The target is the quinol monooxygenase YgiN from an unclassified Candidatus Kentron.

Target sequence: MSVNVFVELKVKKDRLDEFKVFMEEQISAMVGREGFFSVTFTQSQDDPSMFFLLSAWDTEERCQEHREWRREKGDIDTFKEYLVEDPRRIVCNQIKHTENKGKQSG

Starting nanobody, numbered sequentially along the chain: QVQLQESGGGLVQAGGSLRLSCKASGIVSRIFSMTWYRQAPGKERELVALIYDNGRASTVDSVKGRFTISRDNVQNTVYLEMNNLKPEDTAVYYCNAALKKEDESYWGQGTQVTVSS

A model of the two together, with the target as the first chain:
Amino acid sequence: MSVNVFVELKVKKDRLDEFKVFMEEQISAMVGREGFFSVTFTQSQDDPSMFFLLSAWDTEERCQEHREWRREKGDIDTFKEYLVEDPRRIVCNQIKHTENKGKQSG
Amino acid sequence: QVQLQESGGGLVQAGGSLRLSCKASGIVSRIFSMTWYRQAPGKERELVALIYDNGRASTVDSVKGRFTISRDNVQNTVYLEMNNLKPEDTAVYYCNAALKKEDESYWGQGTQVTVSS
């Protein structure tokens, strides 16, 4: 069953720009990975130190394989150095997904 | 307690090259990342390139393929090699260091890069 993973991130205020660059590289490296469908990387308008990842995967196992690969490279440790606190991670089963086939706002 | 000193800026013609240096001193063993920023007159400071303590490096799209960040761990120095310079690259370039387990970061004084057409 496909899964959605939501990650809440509180980033150190002096490192927001570096974190964005780091995450953009990490996200770009996900393109083409088996079982990866999508990720949306967002920043809160009310608190710029708060970021959210909303990803979609074929299975939870595919997501875990990716996380293990990143850990072996040291990317998880680098990722944690940007954070004020441990990320909150929630794995969900998708109940419904609907897209408007029109032009994506941007 | 890290001190950063940039050097290597100057005047160069478009298409030319420069190599900036940022020498770190103090508690350098705790440096997590070193970052180059630049600020052109009337513009906000922007990230250009960064390098981590594990050697991984990144550059922003606007300079990708032209600028390269590297470091020398013996000299505790980070370099920005800038090739095919354009007038749009004219700015004061700043080095920034972030330390492990600290929220604050440390800035150098900056070095001017001027690219004439």
């Amino acid at each position: 069953m496909s899964v959605n993973v939501f990650v809440e991130l509180k980033v150190k205020k002096d490192r927001l720009d570096e974190f964005k660059v780091f995450m953009e590289e990490q996200i770009s490296a996900m393109v083409g990975r088996e079982g990866f469908f999508s990720v949306t990387f967002t920043q809160s308008q009310d608190d710029p130190s708060m970021f959210f990842l909303l990803s979609a995967w074929d299975t939870e196992e595919r997501c875990q394989e990716h996380r293990e690969w990143r850990r072996e490279k040291g990317d998880i440790d680098t990722f944690k150095e940007y954070l004020v606190e441990d990320p909150r991670r929630i794995v969900c089963n998708q109940i419904k997904h609907t897209e408007n086939k029109g032009k994506q706002s941007g | 307690q890290v001190q950063l000193q940039e050097s290597g800026g100057g005047l160069v013609q478009a298409g030319g090259s420069l190599r900036l240096s940022c020498k770190a001193s103090g508690i350098v063993s705790r440096i997590f990342s070193m970052t180059w920023y630049r600020q052109a007159p009337g513009k906000e400071r922007e990230l250009v390139a960064l390098i981590y303590d594990n050697g991984r490096a990144s550059t922003v799209d606007s300079v990708k393929g032209r600028f390269t960040i590297s470091r020398d761990n013996v000299q505790n120095t980070v370099y920005l090699e800038m090739n095919n310079l354009k007038p749009e690259d004219t700015a004061v370039y700043y080095c920034n260091a972030a330390l492990k387990k600290e929220d604050e970061s440390y800035w150098g004084q900056g070095t001017q890069v001027t690219v004439s057409s």

Every structure and outcome here is a computed prediction, and none rests on a binding measurement.

The first step gives the binder phenylalanine in place of Tyr52 (CDR2) and glutamine in place of Ser105 (CDR3). Tyr52 rests against the target's Phe22, Thr78 and Tyr82, hydrogen-bonding to the last, while Ser105 makes a backbone hydrogen bond to its Asp14. Predicted affinity is much lower, and no reliable pose emerges. Losing the tyrosine hydroxyl may matter, but the glutamine could also be responsible.

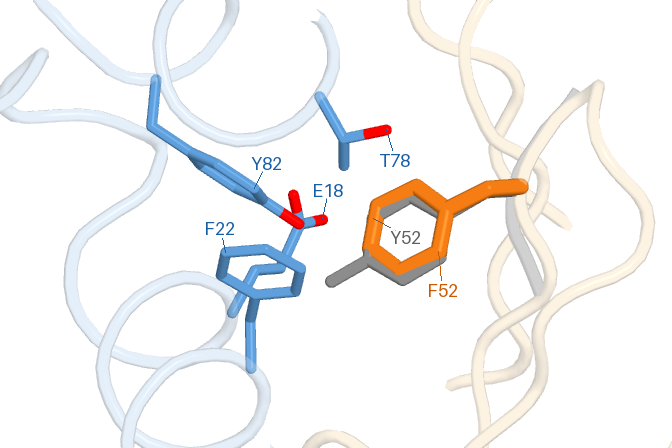
Phenylalanine in place of Tyr52 near target Phe22, Thr78 and Tyr82, with the old side chain gray, the new one orange and target residues blue. Each close-up shows one of several predicted models, with close polar atoms joined by dashes; the text follows the consensus of the predictions, so the two can differ.

Next come arginine in place of Ser58 (CDR2), which grazes target Val21 and Glu25, and aspartate in place of Glu104 (CDR3), which grazes target Asp14. This variant is expected to be a weaker binder. Arg58 lies against both of the serine's neighbors and hydrogen-bonds to the Val21 backbone, while Asp104 remains peripheral. These contacts do not explain the loss.

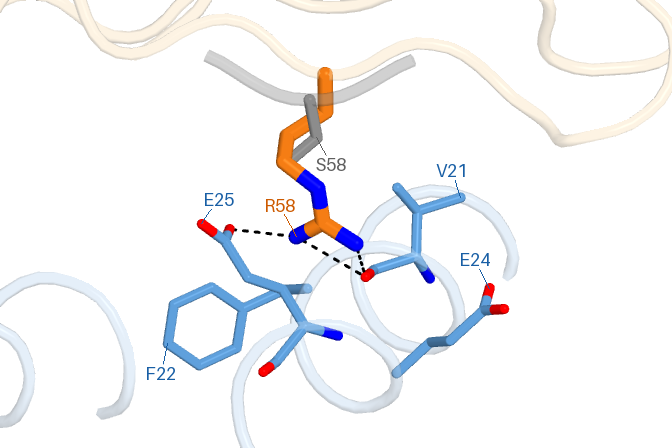
Arginine in place of Ser58, beside target Val21, Phe22 and Glu25.

A single mutation puts glutamine in place of Ala98, a CDR3 residue nestled against the target's Arg15. Predicted affinity is far lower, with the binding mode left uncertain. The position probably suits a methyl group better than a longer, polar side chain.

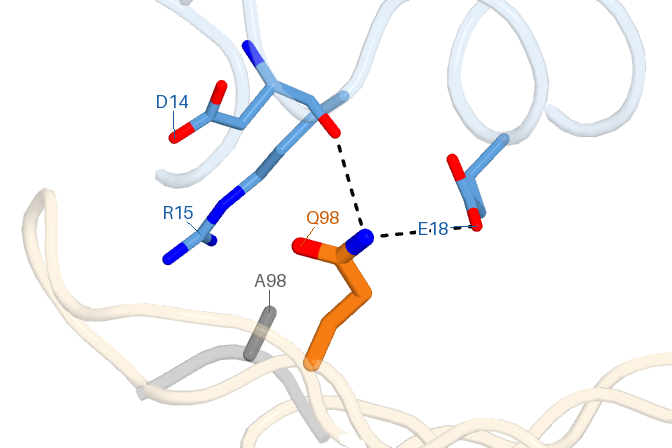
Glutamine in place of Ala98, near target Asp14, Arg15 and Glu18.

The binder's Thr35 (CDR1) and Asn96 (CDR3) both lie at the edge of contact with target Glu18. With arginine in place of Thr35 and tyrosine in place of Asn96, a much weaker binder is expected. The complex cannot be modelled reliably, perhaps because the larger side chains crowd the glutamate.

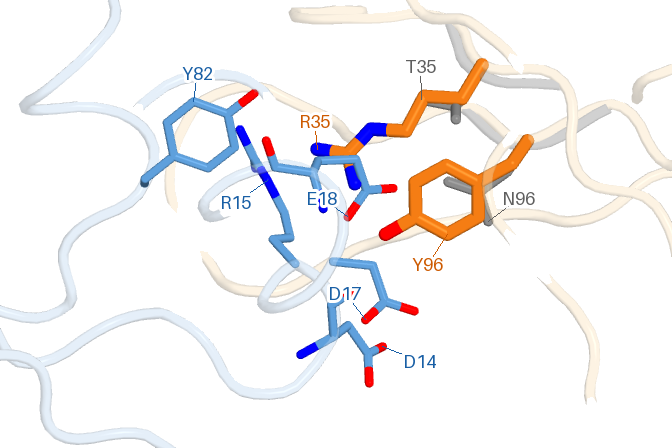
Arginine in place of Thr35 and tyrosine in place of Asn96, overlaid on the earlier pose near target Arg15 and Glu18.

Within CDR2, the next step tries tyrosine in place of Leu50 and glycine in place of Arg56. The leucine touches target Val21, and the arginine forms a salt bridge with target Asp75 despite the like charge of nearby Lys73. Predicted affinity is much lower, and no dependable pose is found. Either the added bulk or the missing charge could account for this.

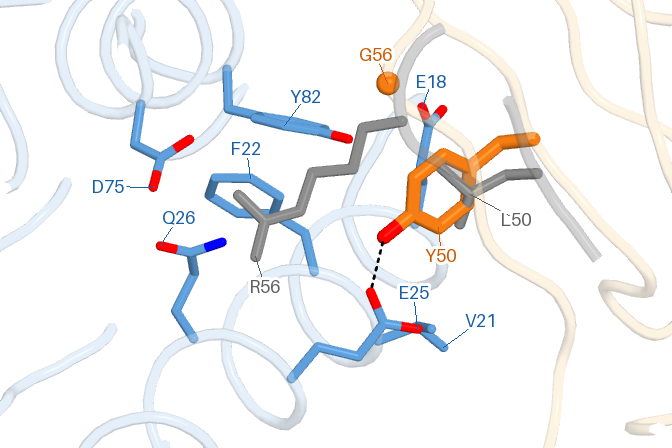
Tyrosine in place of Leu50 and glycine in place of Arg56, with target Val21, Phe22 and Asp75.

Now the binder receives leucine in place of Thr35, near target Glu18, and tryptophan in place of Asp103, a CDR3 residue that brushes target Lys12 and Asp14. It is expected to be a far weaker binder, with no clear placement. Large hydrophobic groups may sit poorly among these charges.

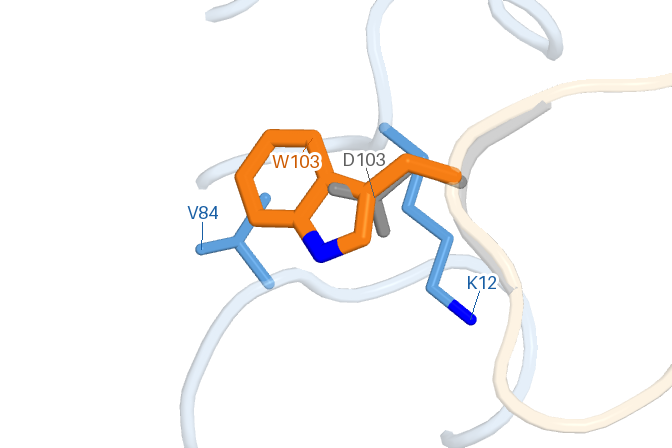
Tryptophan in place of Asp103, near target Lys12 and Val84.

Histidine in place of Tyr52 changes the binder ring that meets the target's Phe22, Thr78 and Tyr82. Predicted affinity is higher, and this design becomes the running best. His52 keeps those contacts, including the hydrogen bond to Tyr82, and the binder's Asn54 gains a hydrogen bond to Thr78. A smaller ring that is still polar plausibly lets CDR2 settle more comfortably.

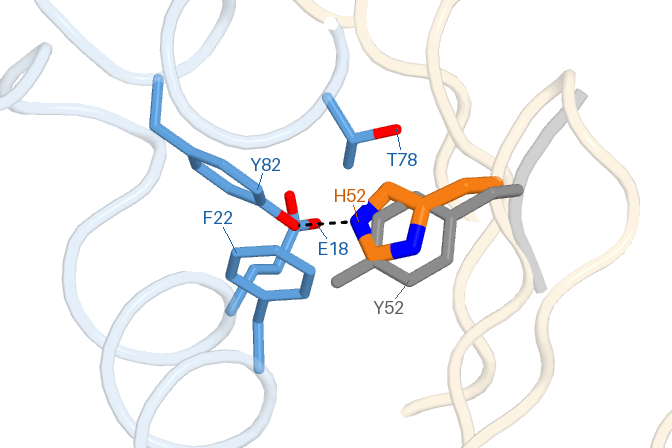
Histidine in place of Tyr52, among target Phe22, Thr78 and Tyr82.

With His52 carried forward, CDR1 takes phenylalanine in place of Ser29 and serine in place of Arg30. Neither original residue has a lasting contact with the target. Predicted affinity is much lower, and the pose is unresolved. Direct contacts offer no explanation, though the loop's shape might be disturbed.

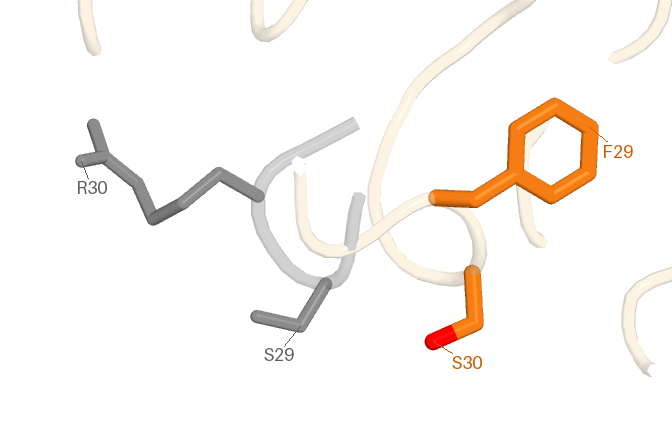
Phenylalanine in place of Ser29 and serine in place of Arg30, overlaid on the earlier pose, with no target residue close enough to draw.

The following step pairs leucine in place of Asn54 (CDR2), which hydrogen-bonds to target Thr78, with glutamine in place of Ala98, which rests on target Arg15. A weaker binder is expected. Leu54 trades the hydrogen bond for contact with target Gly74, and Gln98 only skims target Asp14, Arg15 and Glu18. Both may contribute, and glutamine was already unfavorable alone.

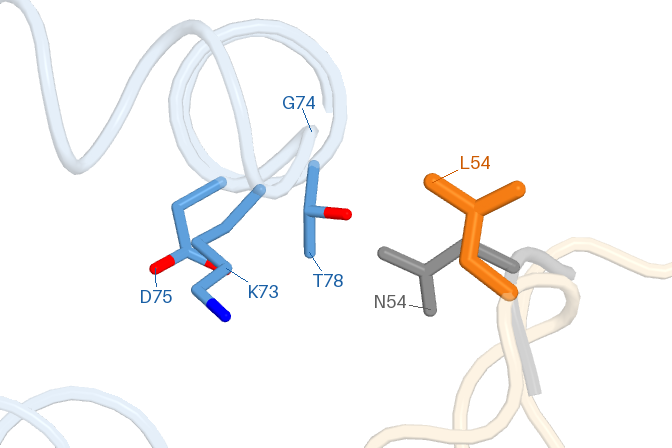
Leucine in place of Asn54, near target Gly74 and Thr78.

Phenylalanine in place of His52 is then combined with asparagine in place of Ser58. The histidine sits against target Phe22, Thr78 and Tyr82, hydrogen-bonding to that tyrosine, and the serine now touches target Glu25. Predicted affinity is far lower, without a trustworthy pose. Both Phe52 variants suggest that this ring needs a polar group, although neither isolates the mutation.

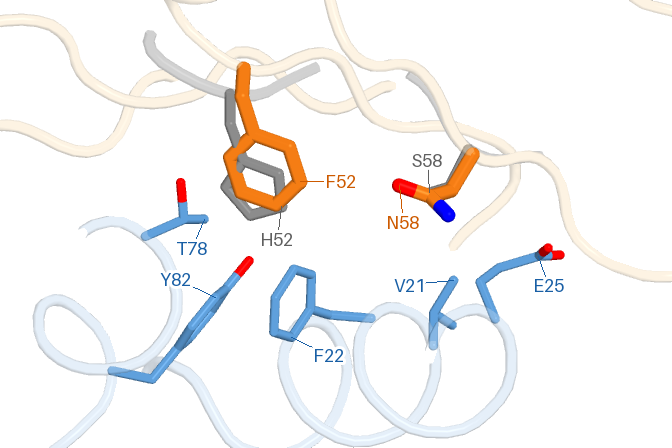
Phenylalanine in place of His52 and asparagine in place of Ser58, with target Phe22, Glu25 and Tyr82.

In the running best, Ser33 (CDR1) hydrogen-bonds to target Glu18, and Thr59 (CDR2) just reaches target Glu25. With leucine in place of Ser33 and histidine in place of Thr59, predicted affinity is essentially unchanged, so neither is kept. Leu33 leans on target Glu18 and Tyr82, while His59 finds no regular partner. The binder's Tyr37 gains a hydrogen bond to Glu18 as its Thr35 loses one, so gains and losses may cancel.

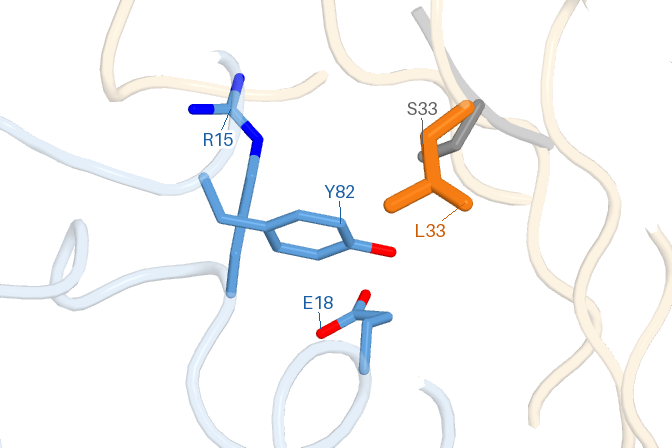
Leucine in place of Ser33, beside target Arg15, Glu18 and Tyr82.

Aspartate in place of Arg56 reverses the charge of a binder residue that pairs with target Asp75 and lies close to target Lys73. The result is expected to be a much weaker binder, and its pose is uncertain. Replacing attraction to Asp75 with repulsion probably outweighs any benefit from the lysine.

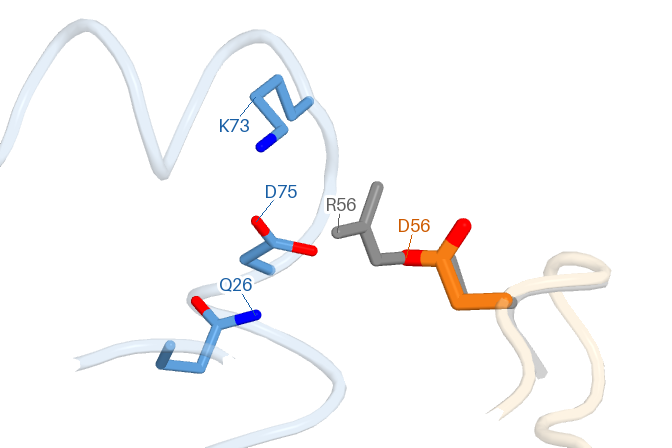
Aspartate in place of Arg56, overlaid on the earlier pose near target Lys73 and Asp75.

Next are threonine in place of Phe32 (CDR1) and tryptophan in place of Asp103. Phe32 covers target Thr78, Glu81 and Tyr82, while Asp103 now lies against target Lys12 and Asp14 and hydrogen-bonds to the backbone of Lys13 and Asp14. Predicted affinity is much lower. Thr32 hardly reaches target Arg15 and Glu81, and Trp103 moves to target Val84. New contacts from binder Ser33, Thr35 and Tyr37 apparently cannot replace the lost aromatic packing and backbone bonds.

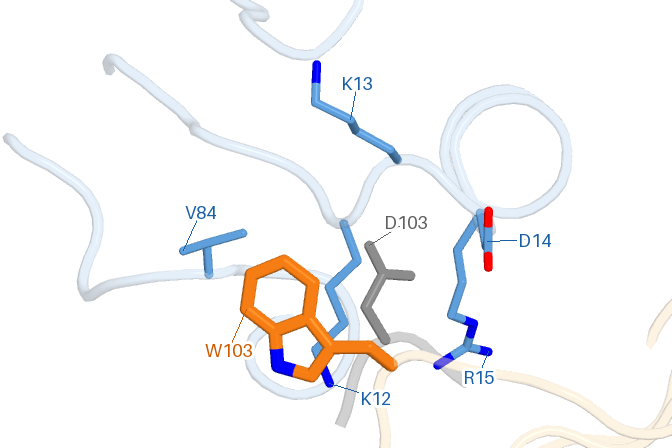
Tryptophan in place of Asp103, with target Lys12, Asp14 and Val84.

The binder then takes tyrosine in place of Ser58, which touches target Glu25, and isoleucine in place of Glu104, which has no persistent contact. It is expected to be a stronger binder, and both mutations join the running best. Tyr58 spreads across target Val21, Phe22 and Glu25, and binder Lys101 gains a backbone hydrogen bond to target Lys12. Covering the helix's nonpolar surface is a plausible reason, though Ile104, still out of contact, may help indirectly.

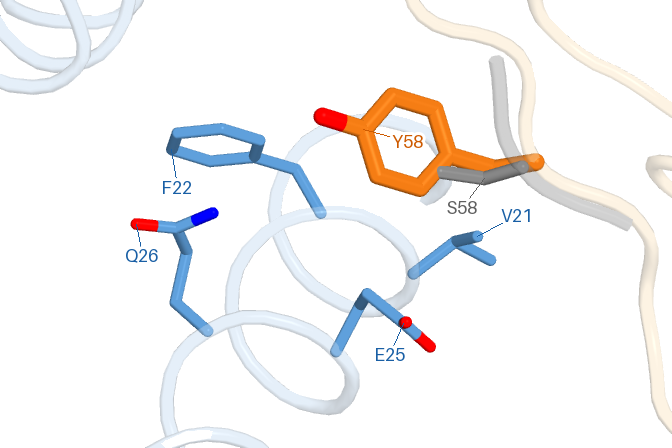
Tyrosine in place of Ser58, beside target Val21, Phe22 and Glu25.

Arginine in place of Thr35 and arginine in place of Leu50 alter the surroundings of target Glu18, which the threonine grazes and the leucine now presses against. Predicted affinity is far lower, and no convincing pose is obtained. Despite the opposite charges, this space may be too tight for such long side chains.

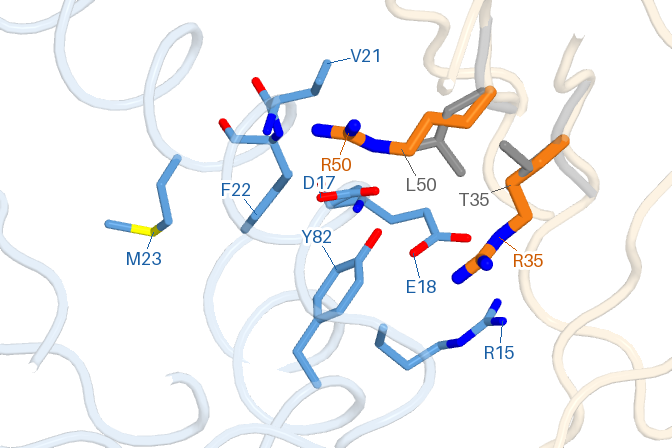
Arginine in place of both Thr35 and Leu50, overlaid on the earlier pose near target Glu18 and Val21.

In CDR1 come lysine in place of Ser33, currently without a stable contact, and valine in place of Thr35, at the fringe of target Glu18. A weaker binder is expected. Both new residues touch Glu18, and Lys33 forms a salt bridge with it, but also approaches the target's positive Arg15. Binder Phe32 and Asn54 lose target Thr78, and binder Ala98 loses Arg15. This rearrangement may cost more than the new contacts provide.

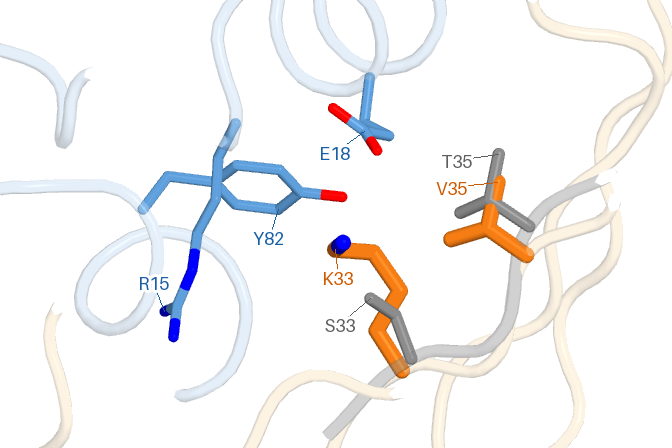
Lysine in place of Ser33 and valine in place of Thr35, with target Arg15, Glu18 and Tyr82.

Another step brings arginine in place of Tyr58, which covers target Val21, Phe22 and Glu25, and valine in place of Leu99 (CDR3), which has no consistent partner. Predicted affinity is lower. Arg58 keeps those neighbors and adds a salt bridge to Glu25, and Val99 makes a backbone hydrogen bond to target Arg15. However, binder Lys101 and Asp103 lose contacts with target Lys12 and Lys13. The CDR3 shift or the loss of the ring could be responsible.

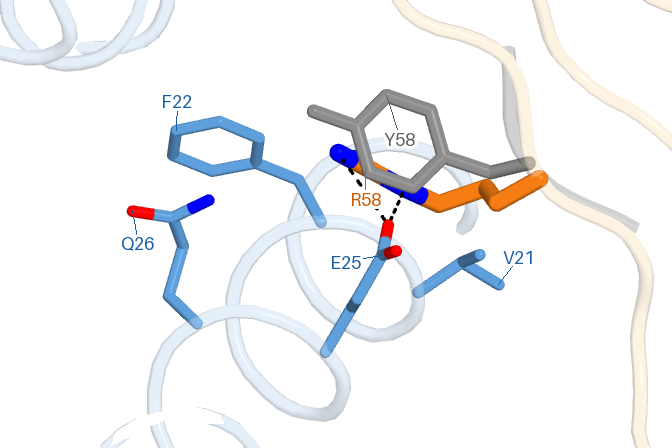
Arginine in place of Tyr58, near target Val21, Phe22 and Glu25.

The binder now gets threonine in place of Val28, a CDR1 residue with no sustained target contact, and asparagine in place of Ser105, which only brushes target Asp14. Predicted affinity is higher, and both mutations are kept. Thr28 stays out of contact, while Asn105 hydrogen-bonds with target Asp14 and Arg15. Binder Asp103 gains a salt bridge to target Lys12, although it and Lys101 give up backbone hydrogen bonds. The compact amide probably suits this polar loop, but its effect cannot be separated from that of Thr28.

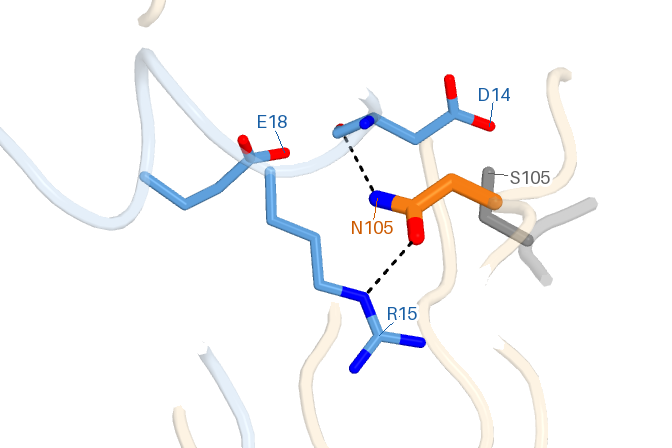
Asparagine in place of Ser105, beside target Asp14, Arg15 and Glu18.

This design is the overall best, carrying Thr28, His52, Tyr58, Ile104 and Asn105. It has a confidently modelled interface and is expected to be a much stronger binder than the starting nanobody.

Final sequence: QVQLQESGGGLVQAGGSLRLSCKASGITSRIFSMTWYRQAPGKERELVALIHDNGRAYTVDSVKGRFTISRDNVQNTVYLEMNNLKPEDTAVYYCNAALKKEDINYWGQGTQVTVSS

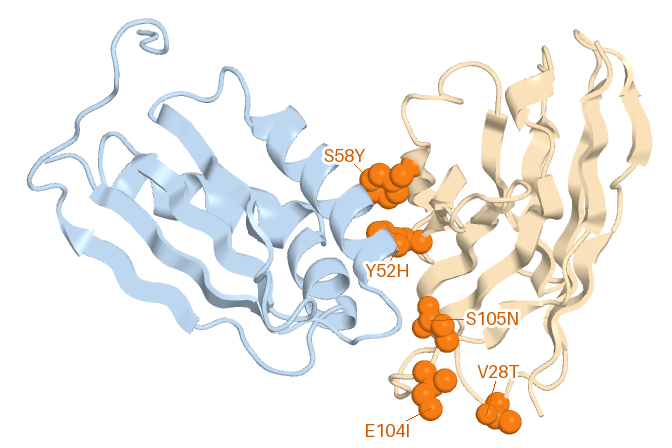
The whole final complex, with the target pale blue, the binder pale orange and side chains that differ from the start as orange spheres.

Against the target's helices, the predictions favor aromatic side chains: Phe32 over target Thr78, Glu81 and Tyr82, a small hydrogen-bonding ring at binder position 52 beside target Phe22 and Tyr82, and Tyr58 across target Val21, Phe22 and Glu25. The framework's Tyr37 and Leu47 support these at target Asp17 and Glu18. At the target's Lys12 to Arg15 loop, they favor a small residue at binder position 98 and compact polar partners such as Asp103 and Asn105. They also favor keeping Arg56, although its salt bridge to target Asp75 is absent from the final model.

The predictions argue against glutamine at binder position 98 and aspartate at 56. On the less certain evidence of paired mutations, they also discourage bulk at 35 and 50, phenylalanine at 52, arginine at 58 and tryptophan at 103. An added salt bridge alone is no assurance of higher predicted affinity.